Designing an antibody Fv against a bacterial UBP-type domain-containing protein

A tryptophan on a strand offers its broad aromatic ring to any binder approaching this site on the target, a bacterial UBP-type domain-containing protein. Around it lie a second tryptophan, a leucine and several acidic side chains.

Target sequence: MAAADRPRTPPECGHLDQARPVDPTSPDSCPACLAAGDSWVHLRVCQTCGHVGCCDSSKNRHATAHFRTSGHPLIRSFEPGEGWWWCYQDELLFEIEGTPPARAT

Starting antibody Fv: VH: QVQLVQSGAEVKKPGASVKVSCKAFGYTFTHSSIHWVRQAPGQGLEWVGWIKPRSGNTNYAQKFQGRVTMTRDTSISTAYMELSRLRSDDTAVYYCARQEYPSPGIDIWGQGTMVTVSS VL: DIQMTQSPSSVSASVGDRVTIACRASESVFSLLNWYQQRPGKAPQLLIYAASSLQSGVPSRFSGSGSGTDFTLTINSLQPEDFATYYCQQLYSTPYTFGGGTKLEIK

Predicted structure:
């Protein structure tokens, strides 16, 4: 068999070594939004530390704020069934073969 | 209000170039990609490429490589697409559209710029 | 390049009907698939991103499903404003190709 079937990860992201097994800080909420009495649109989870924060369509944009304070470049969608990753430093959106969604349906 | 406002319609002869502008309002221009998409009359959507305003990095569909140049001026939150050596089959409406990080959605589209190439 | 095939190319339906539109990729795009609506003379509008995620402000009668190569847009209880052309687009690998479109017409 030819060596044609490499994994389909994007080779451009230079920060994948910063991903860890993480315990999300909430199963289904943005804790910072709850503390502020605000709502969110969608959730994101930091793949270095498990911080769960709201997306950039939300009032507070807590996931991006977390990147800016922590420097952790990798997040995943924390919406049920979505499997995509985002690297803030490389500005790349990608999927990694063999990684199930961070939150099941 | 978040929006993208494009420059007006252009009529060009074969062999000429056209430069379309796309000004962003109401959001942080550098936290997004700007995609360019065209649509020939009565036809479907065709992806031309993207520019990342923060870095200036670009990616062009191979079909346009060598004829298209995408640039931006972050001081006025404006993206540009220039298409050179125009031919009649470049006649289309050209859209700019925003992909706001970190989402795969391309959620805000400009109104479109009609470029007509005729002899 | 990843080819995106939409079917049907057109469909006639009545207000209140349920319509299903299919999109097939020539290779896996995982869940990186968007759906757009385009009314005549207007720019496209995002309906669904990441295969199944409803864009903010889009009515819940729109839904998306699928992963890998086979994707479906479903419109439940068609409304007069839903008569338009619908496009899928993969965002897995550049060039980020669109399907050929599905024109939804009033019966």
């Amino acid at each position: 068999m030819a060596a044609a079937d490499r994994p389909r990860t994007p080779p451009e992201c230079g920060h994948l070594d910063q991903a860890r097994p993480v315990d999300p800080t909430s199963p289904d909420s943005c804790p910072a939004c709850l503390a502020a009495g605000d709502s969110w649109v969608h959730l994101r989870v930091c793949q270095t530390c498990g911080h769960v924060g709201c997306c950039d369509s939300s009032k507070n944009r807590h996931a991006t704020a977390h990147f800016r304070t922590s420097g952790h470049p990798l997040i995943r969608s924390f919406e049920p069934g979505e499997g995509w990753w985002w690297c803030y430093q490389d500005e790349l959106l990608f999927e990694i073969e063999g990684t199930p969604p961070a939150r099941a349906t | 209000q978040v929006q993208l406002v494009q420059s007006g319609a252009e009529v060009k002869k074969p062999g000429a170039s056209v430069k379309v502008s796309c000004k962003a309002f109401g959001y942080t221009f550098t936290h997004s990609s700007i995609h360019w998409v065209r649509q020939a009359p009565g036809q479907g959507l065709e992806w031309v490429g993207w520019i990342k305003p923060r870095s200036g990095n670009t990616n062009y569909a191979q079909k346009f490589q060598g004829r298209v140049t995408m640039t931006r001026d972050t001081s006025i939150s404006t993206a540009y697409m220039e298409l050179s050596r125009l031919r009649s089959d470049d006649t289309a409406v050209y859209y700019c559209a925003r992909q706001e990080y970190p989402s795969p959605g391309i959620d805000i589209w400009g109104q479109g710029t009609m470029v007509t190439v005729s002899s | 390049d990843i080819q995106m095939t939409q079917s049907p190319s057109s469909v006639s339906a009545s207000v209140g009907d349920r319509v299903t539109i299919a999109c097939r990729a020539s290779e896996s795009v995982f869940s990186l698939l968007n759906w757009y609506q385009q009314r005549p003379g207007k720019a496209p509008q995002l309906l669904i991103y990441a295969a199944s995620s409803l864009q903010s402000g889009v009515p819940s009668r729109f839904s998306g499903s699928g992963s890998g190569t086979d994707f479906t847009l479903t419109i439940n209880s068609l409304q007069p404003e839903d008569f338009a052309t619908y496009y899928c687009q993969q965002l897995y690998s550049t060039p980020y190709t669109f399907g050929g479109g599905t024109k939804l017409e009033i019966k």

HC and LC denote the antibody's heavy and light chains, each numbered sequentially. All structures here are computed, and every effect on binding is an estimate that no experiment has tested. Each step mutates the parent sequence, meaning the best design so far.

Problem 1. LC S53, in CDR-L2, hydrogen-bonds to target E82. What does LC S53R do?

Solution. The predicted effect is negative, and the mutation is dropped. No reliable pose emerges, so contacts cannot explain why arginine fails beside an acidic partner.

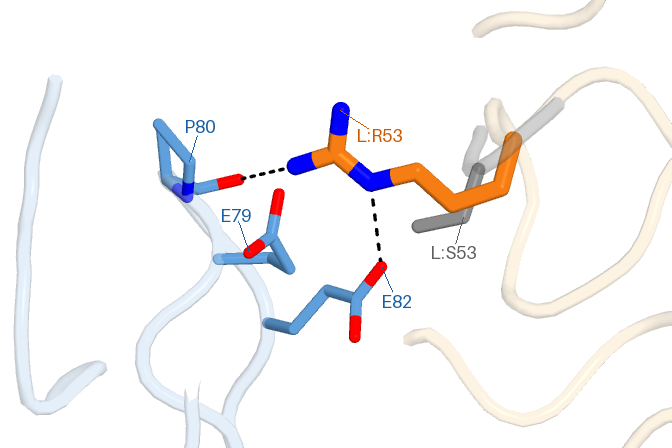
LC S53R near target E79, P80 and E82, with the old side chain gray, the new one orange and target residues blue. Dashes in these pictures mark polar contacts in a single prediction; some don't hold up in repeat predictions, and the text doesn't count them.

Problem 2. In CDR-H3, HC E100 grazes target D56 and S57, while HC P104 rests against target W84 and L93. How do HC E100D and P104K fare together?

Solution. The pair has a negative predicted effect and is discarded. The complex cannot be modeled with confidence. Lysine may suit the hydrophobic patch poorly, but either mutation could be responsible.

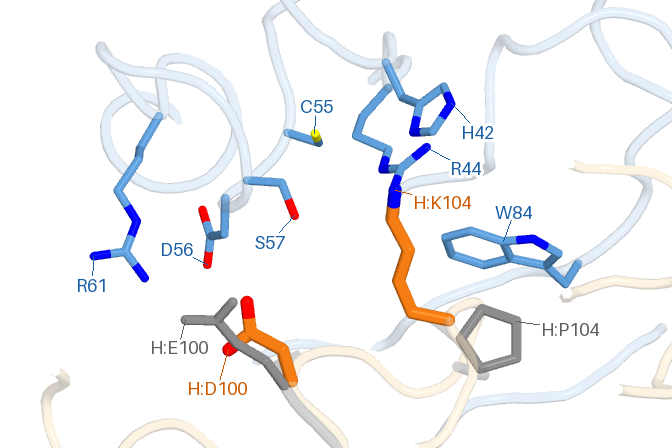
HC E100D and P104K overlaid on the parent pose, near target D56, S57 and W84.

Problem 3. HC Y101 lies against target W86 and E91, next to HC E100 and its faint contact with target D56 and S57. What follows from HC E100R with Y101L?

Solution. The prediction is negative, so the parent sequence stays. With no dependable pose and two simultaneous mutations, the charge reversal cannot be separated from the loss of the ring.

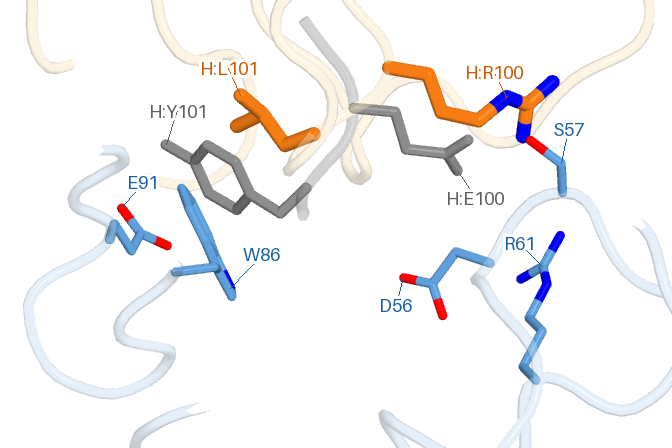
HC E100R and Y101L with target D56, S57, W86 and E91.

Problem 4. LC A50, in CDR-L2, sits against target E82. What is the effect of LC A50R?

Solution. It is predicted to be negative, and alanine stays. The antibody's placement becomes uncertain. Arginine may be too bulky here despite its complementary charge.

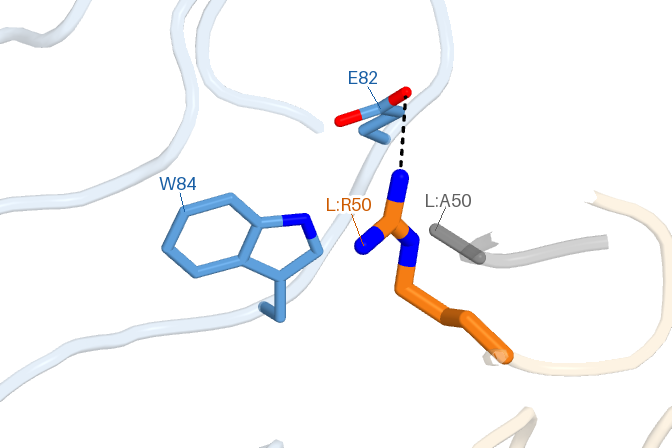
LC A50R beside target E82 and W84.

Problem 5. HC K52, in CDR-H2, hydrogen-bonds to the backbone of target E91. How does HC K52R compare?

Solution. The predicted effect is positive, and HC K52R joins the parent sequence. Arginine only brushes target E91, and HC Y101 loses its contact with that residue, while LC S31 gains a hydrogen bond to target E95. The local contacts do not explain the gain, which may reflect a shift across the interface.

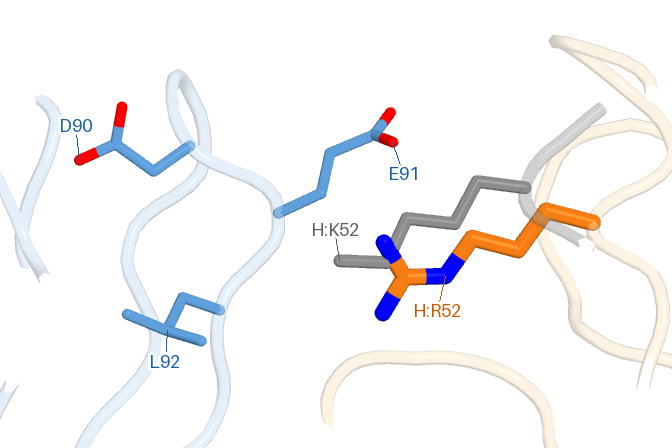
HC K52R with target D90, E91 and L92.

Problem 6. HC Y101 now leans on target W86. What happens with HC Y101H?

Solution. The predicted effect is neutral, so tyrosine remains. Histidine keeps the contact with target W86, and HC R52 settles against target E91. The smaller ring apparently serves about as well.

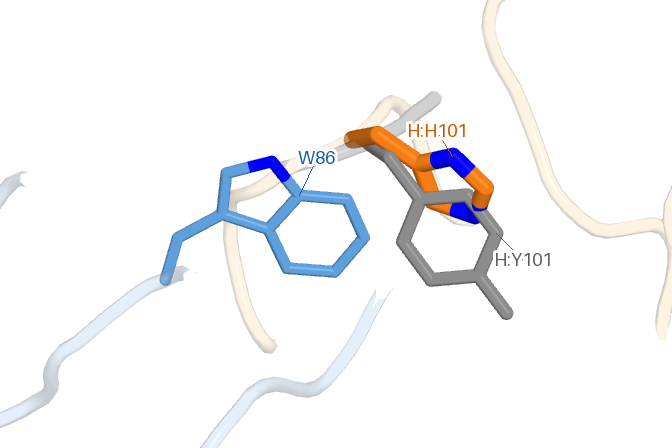
HC Y101H next to target W86.

Problem 7. HC P104 touches target W84, and LC F30, in CDR-L1, lies along target E95 and E97. What do HC P104I and LC F30G do together?

Solution. Their predicted effect is strongly negative, and neither is kept. No trustworthy pose results. Glycine removes a contacting side chain, and losing proline may loosen CDR-H3, but their shares of the damage are unknown.

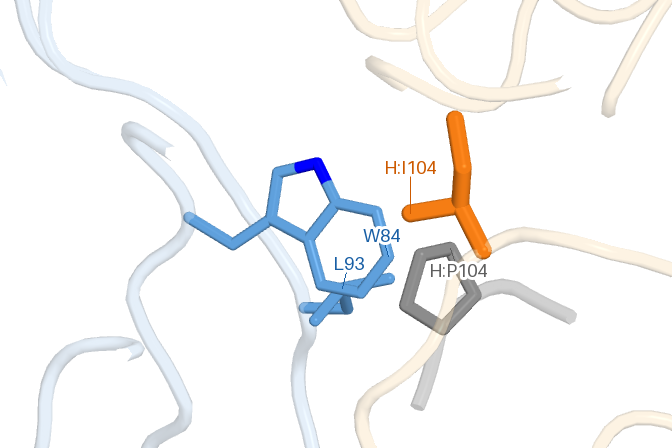
HC P104I with target W84 and L93.

Problem 8. HC Y101 still meets target W86 with an aromatic ring. What comes of substituting a small amide through HC Y101N?

Solution. This step is positive in the prediction and is carried forward. Asparagine also rests on target W86, so a ring seems unnecessary, although the unchanged contact does not explain the improvement.

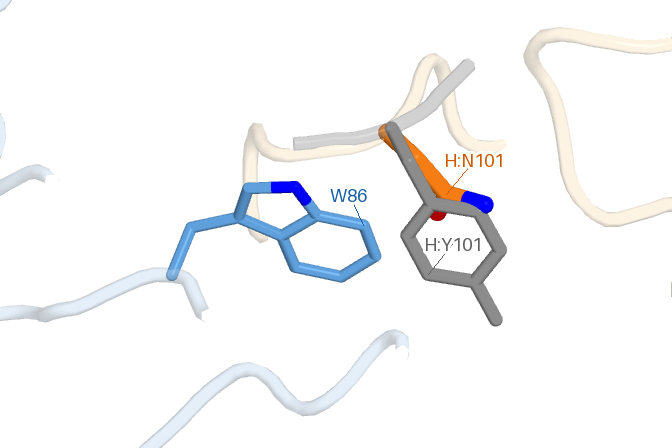
HC Y101N beside target W86.

Problem 9. HC P102 lies against target W84 and W86, while LC S93, in CDR-L3, has no lasting target contact. How do HC P102G and LC S93A fare?

Solution. Together they have a positive predicted effect, and both enter the parent sequence. The HC G102 backbone hydrogen-bonds to target R44. LC A93 grazes target R8, LC E27 packs against that same arginine, and LC S31 loses its bond to target E95. Glycine's flexibility may let the backbone reach a new partner, but neither mutation can be credited alone.

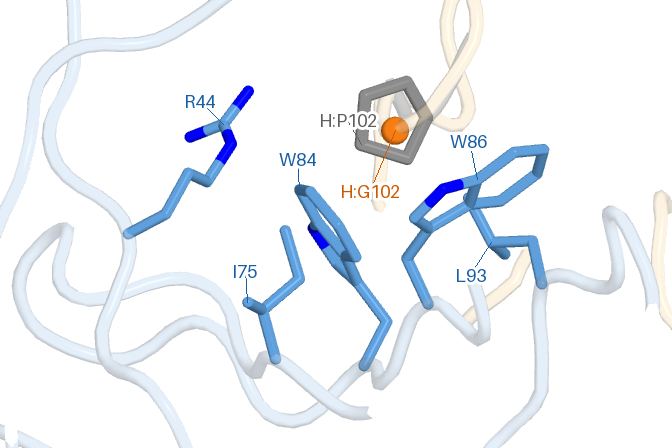
HC P102G among target R44, W84 and W86.

Problem 10. LC L32, in CDR-L1, nestles against target L93, F94 and E95. What does LC L32D do?

Solution. A large negative effect is predicted, and leucine is retained. The model yields no convincing pose. Aspartate probably sacrifices hydrophobic packing while bringing a negative charge close to target E95.

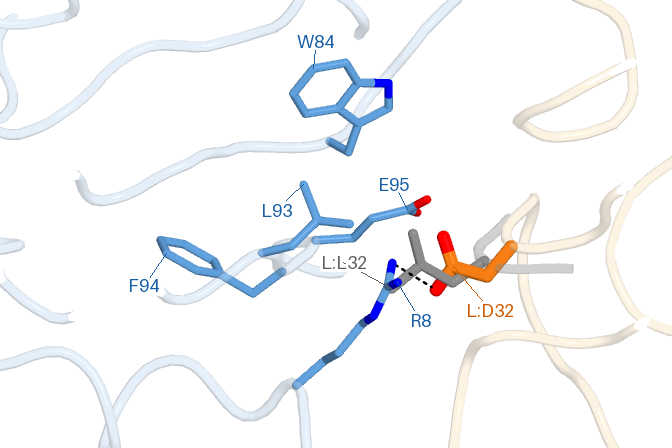
LC L32D with target L93, F94 and E95.

Problem 11. HC N101 contacts target W86. How does the design respond to HC N101F?

Solution. Predicted binding is essentially unchanged, so asparagine stays. Phenylalanine reaches target W86 and E91, and LC S31 regains its bond to target E95. However, HC E100 sits near the like-charged target D56, and LC I2 and E27 lose their packing against target R8. These changes may cancel.

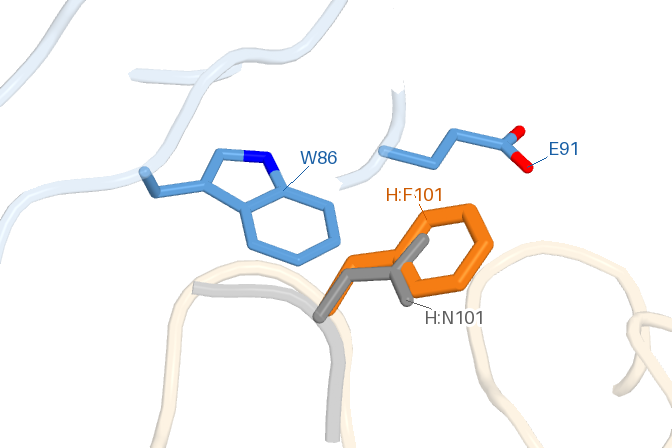
HC N101F near target W86 and E91.

Problem 12. LC F30 spans target E95 and E97. What results from LC F30L?

Solution. The effect is computed to be positive, and the mutation is adopted. Leucine keeps those contacts and adds target I96. LC S31 again hydrogen-bonds to target E95, while LC Y49 loses its packing against target E82. A branched aliphatic side chain may fit this loop better than a flat ring.

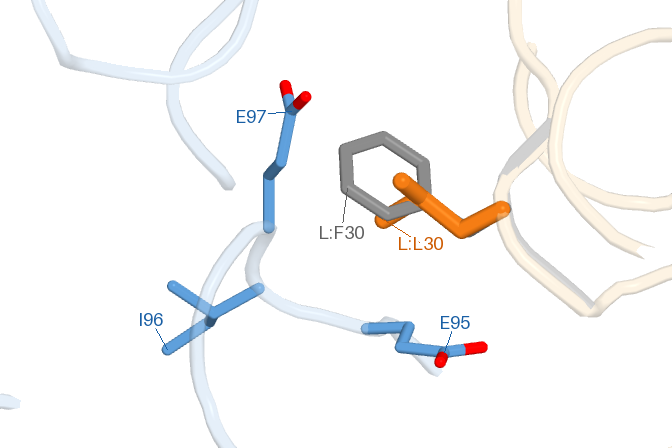
LC F30L along target E95, I96 and E97.

Problem 13. HC E100 now presses against target D56 and S57, hydrogen-bonding to the serine's side chain and backbone. What does HC E100Q change?

Solution. The prediction is neutral, and glutamate remains. Glutamine keeps only a hydrogen bond to target S57. Removing a negative charge near target D56 may offset the lost contacts.

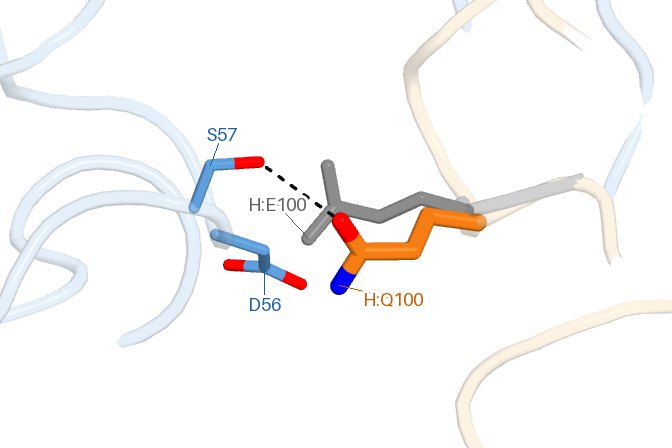
HC E100Q beside target D56 and S57.

Problem 14. In CDR-H3, HC Q99 lightly touches target L93, and HC N101 rests on target W86. How do HC Q99L and N101F fare together?

Solution. The predicted effect is negative, leaving the parent sequence as it is. Leucine makes no consistent target contact, while phenylalanine meets target W86 and E91. Because HC N101F alone is neutral in step 11, HC Q99L is the likelier cause, though that comparison uses an earlier parent sequence.

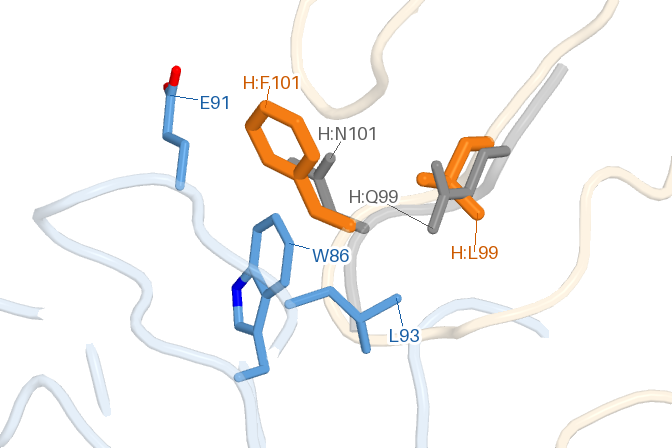
HC Q99L and N101F with target W86, E91 and L93.

Problem 15. HC G102 hydrogen-bonds through its backbone to target R44. What is the effect of HC G102I?

Solution. It comes out negative in the prediction, so glycine stays. Isoleucine preserves the bond and adds packing against target C55, D56, I75, W86 and Y88. These contacts do not account for the loss, which may come from crowding or loop strain.

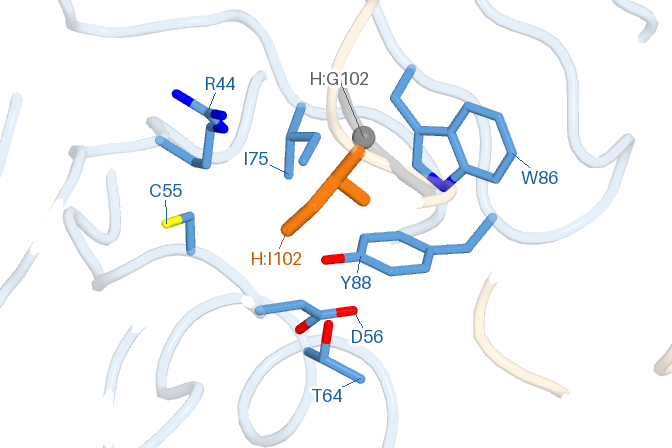
HC G102I among target R44, C55, D56, I75, W86 and Y88.

The best design is the one from step 12, carrying HC K52R, Y101N and P102G with LC F30L and S93A. Its predicted binding is far better than that of the starting Fv, and its interface is modeled with confidence.

Final sequence: VH: QVQLVQSGAEVKKPGASVKVSCKAFGYTFTHSSIHWVRQAPGQGLEWVGWIRPRSGNTNYAQKFQGRVTMTRDTSISTAYMELSRLRSDDTAVYYCARQENGSPGIDIWGQGTMVTVSS VL: DIQMTQSPSSVSASVGDRVTIACRASESVLSLLNWYQQRPGKAPQLLIYAASSLQSGVPSRFSGSGSGTDFTLTINSLQPEDFATYYCQQLYATPYTFGGGTKLEIK

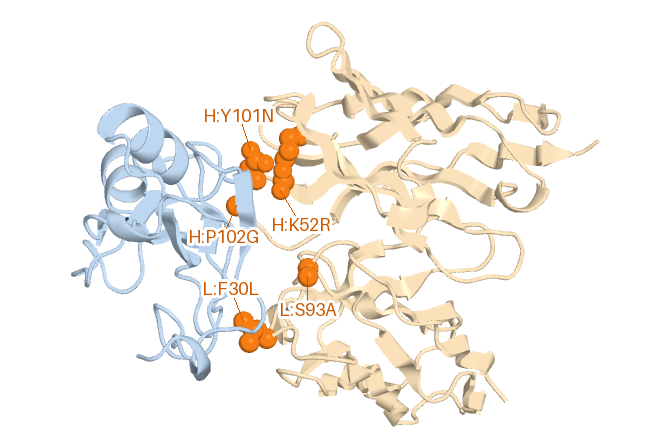
The final complex, with the target pale blue, the binder pale orange and side chains that differ from the start as orange spheres.

For this target, the predictions favor a core of moderately sized nonpolar side chains: HC P104 on target W84 and L93, LC L32 on target L93 through E95, and LC L30 along target E95 through E97. In CDR-H3 they favor asparagine at HC 101 against target W86, although aromatic rings are tolerated. They also favor glycine at HC 102, introduced together with LC A93, where the backbone can reach target R44.

Polar contacts surround this modeled core. HC R52 and R54 engage target E91, LC E27 pairs with target R8, and LC S31 and S53 hydrogen-bond to target E95 and E82, respectively. HC T28 and H31 bond to target R61 and R68, and either glutamate or glutamine at HC 100 serves target S57.

The predictions disfavor arginine at LC 50 or 53, isoleucine at HC 102 and especially aspartate at LC 32. Replacing HC P104 or Q99, or stripping the side chain from LC 30, also looks risky, though that evidence comes only from paired mutations.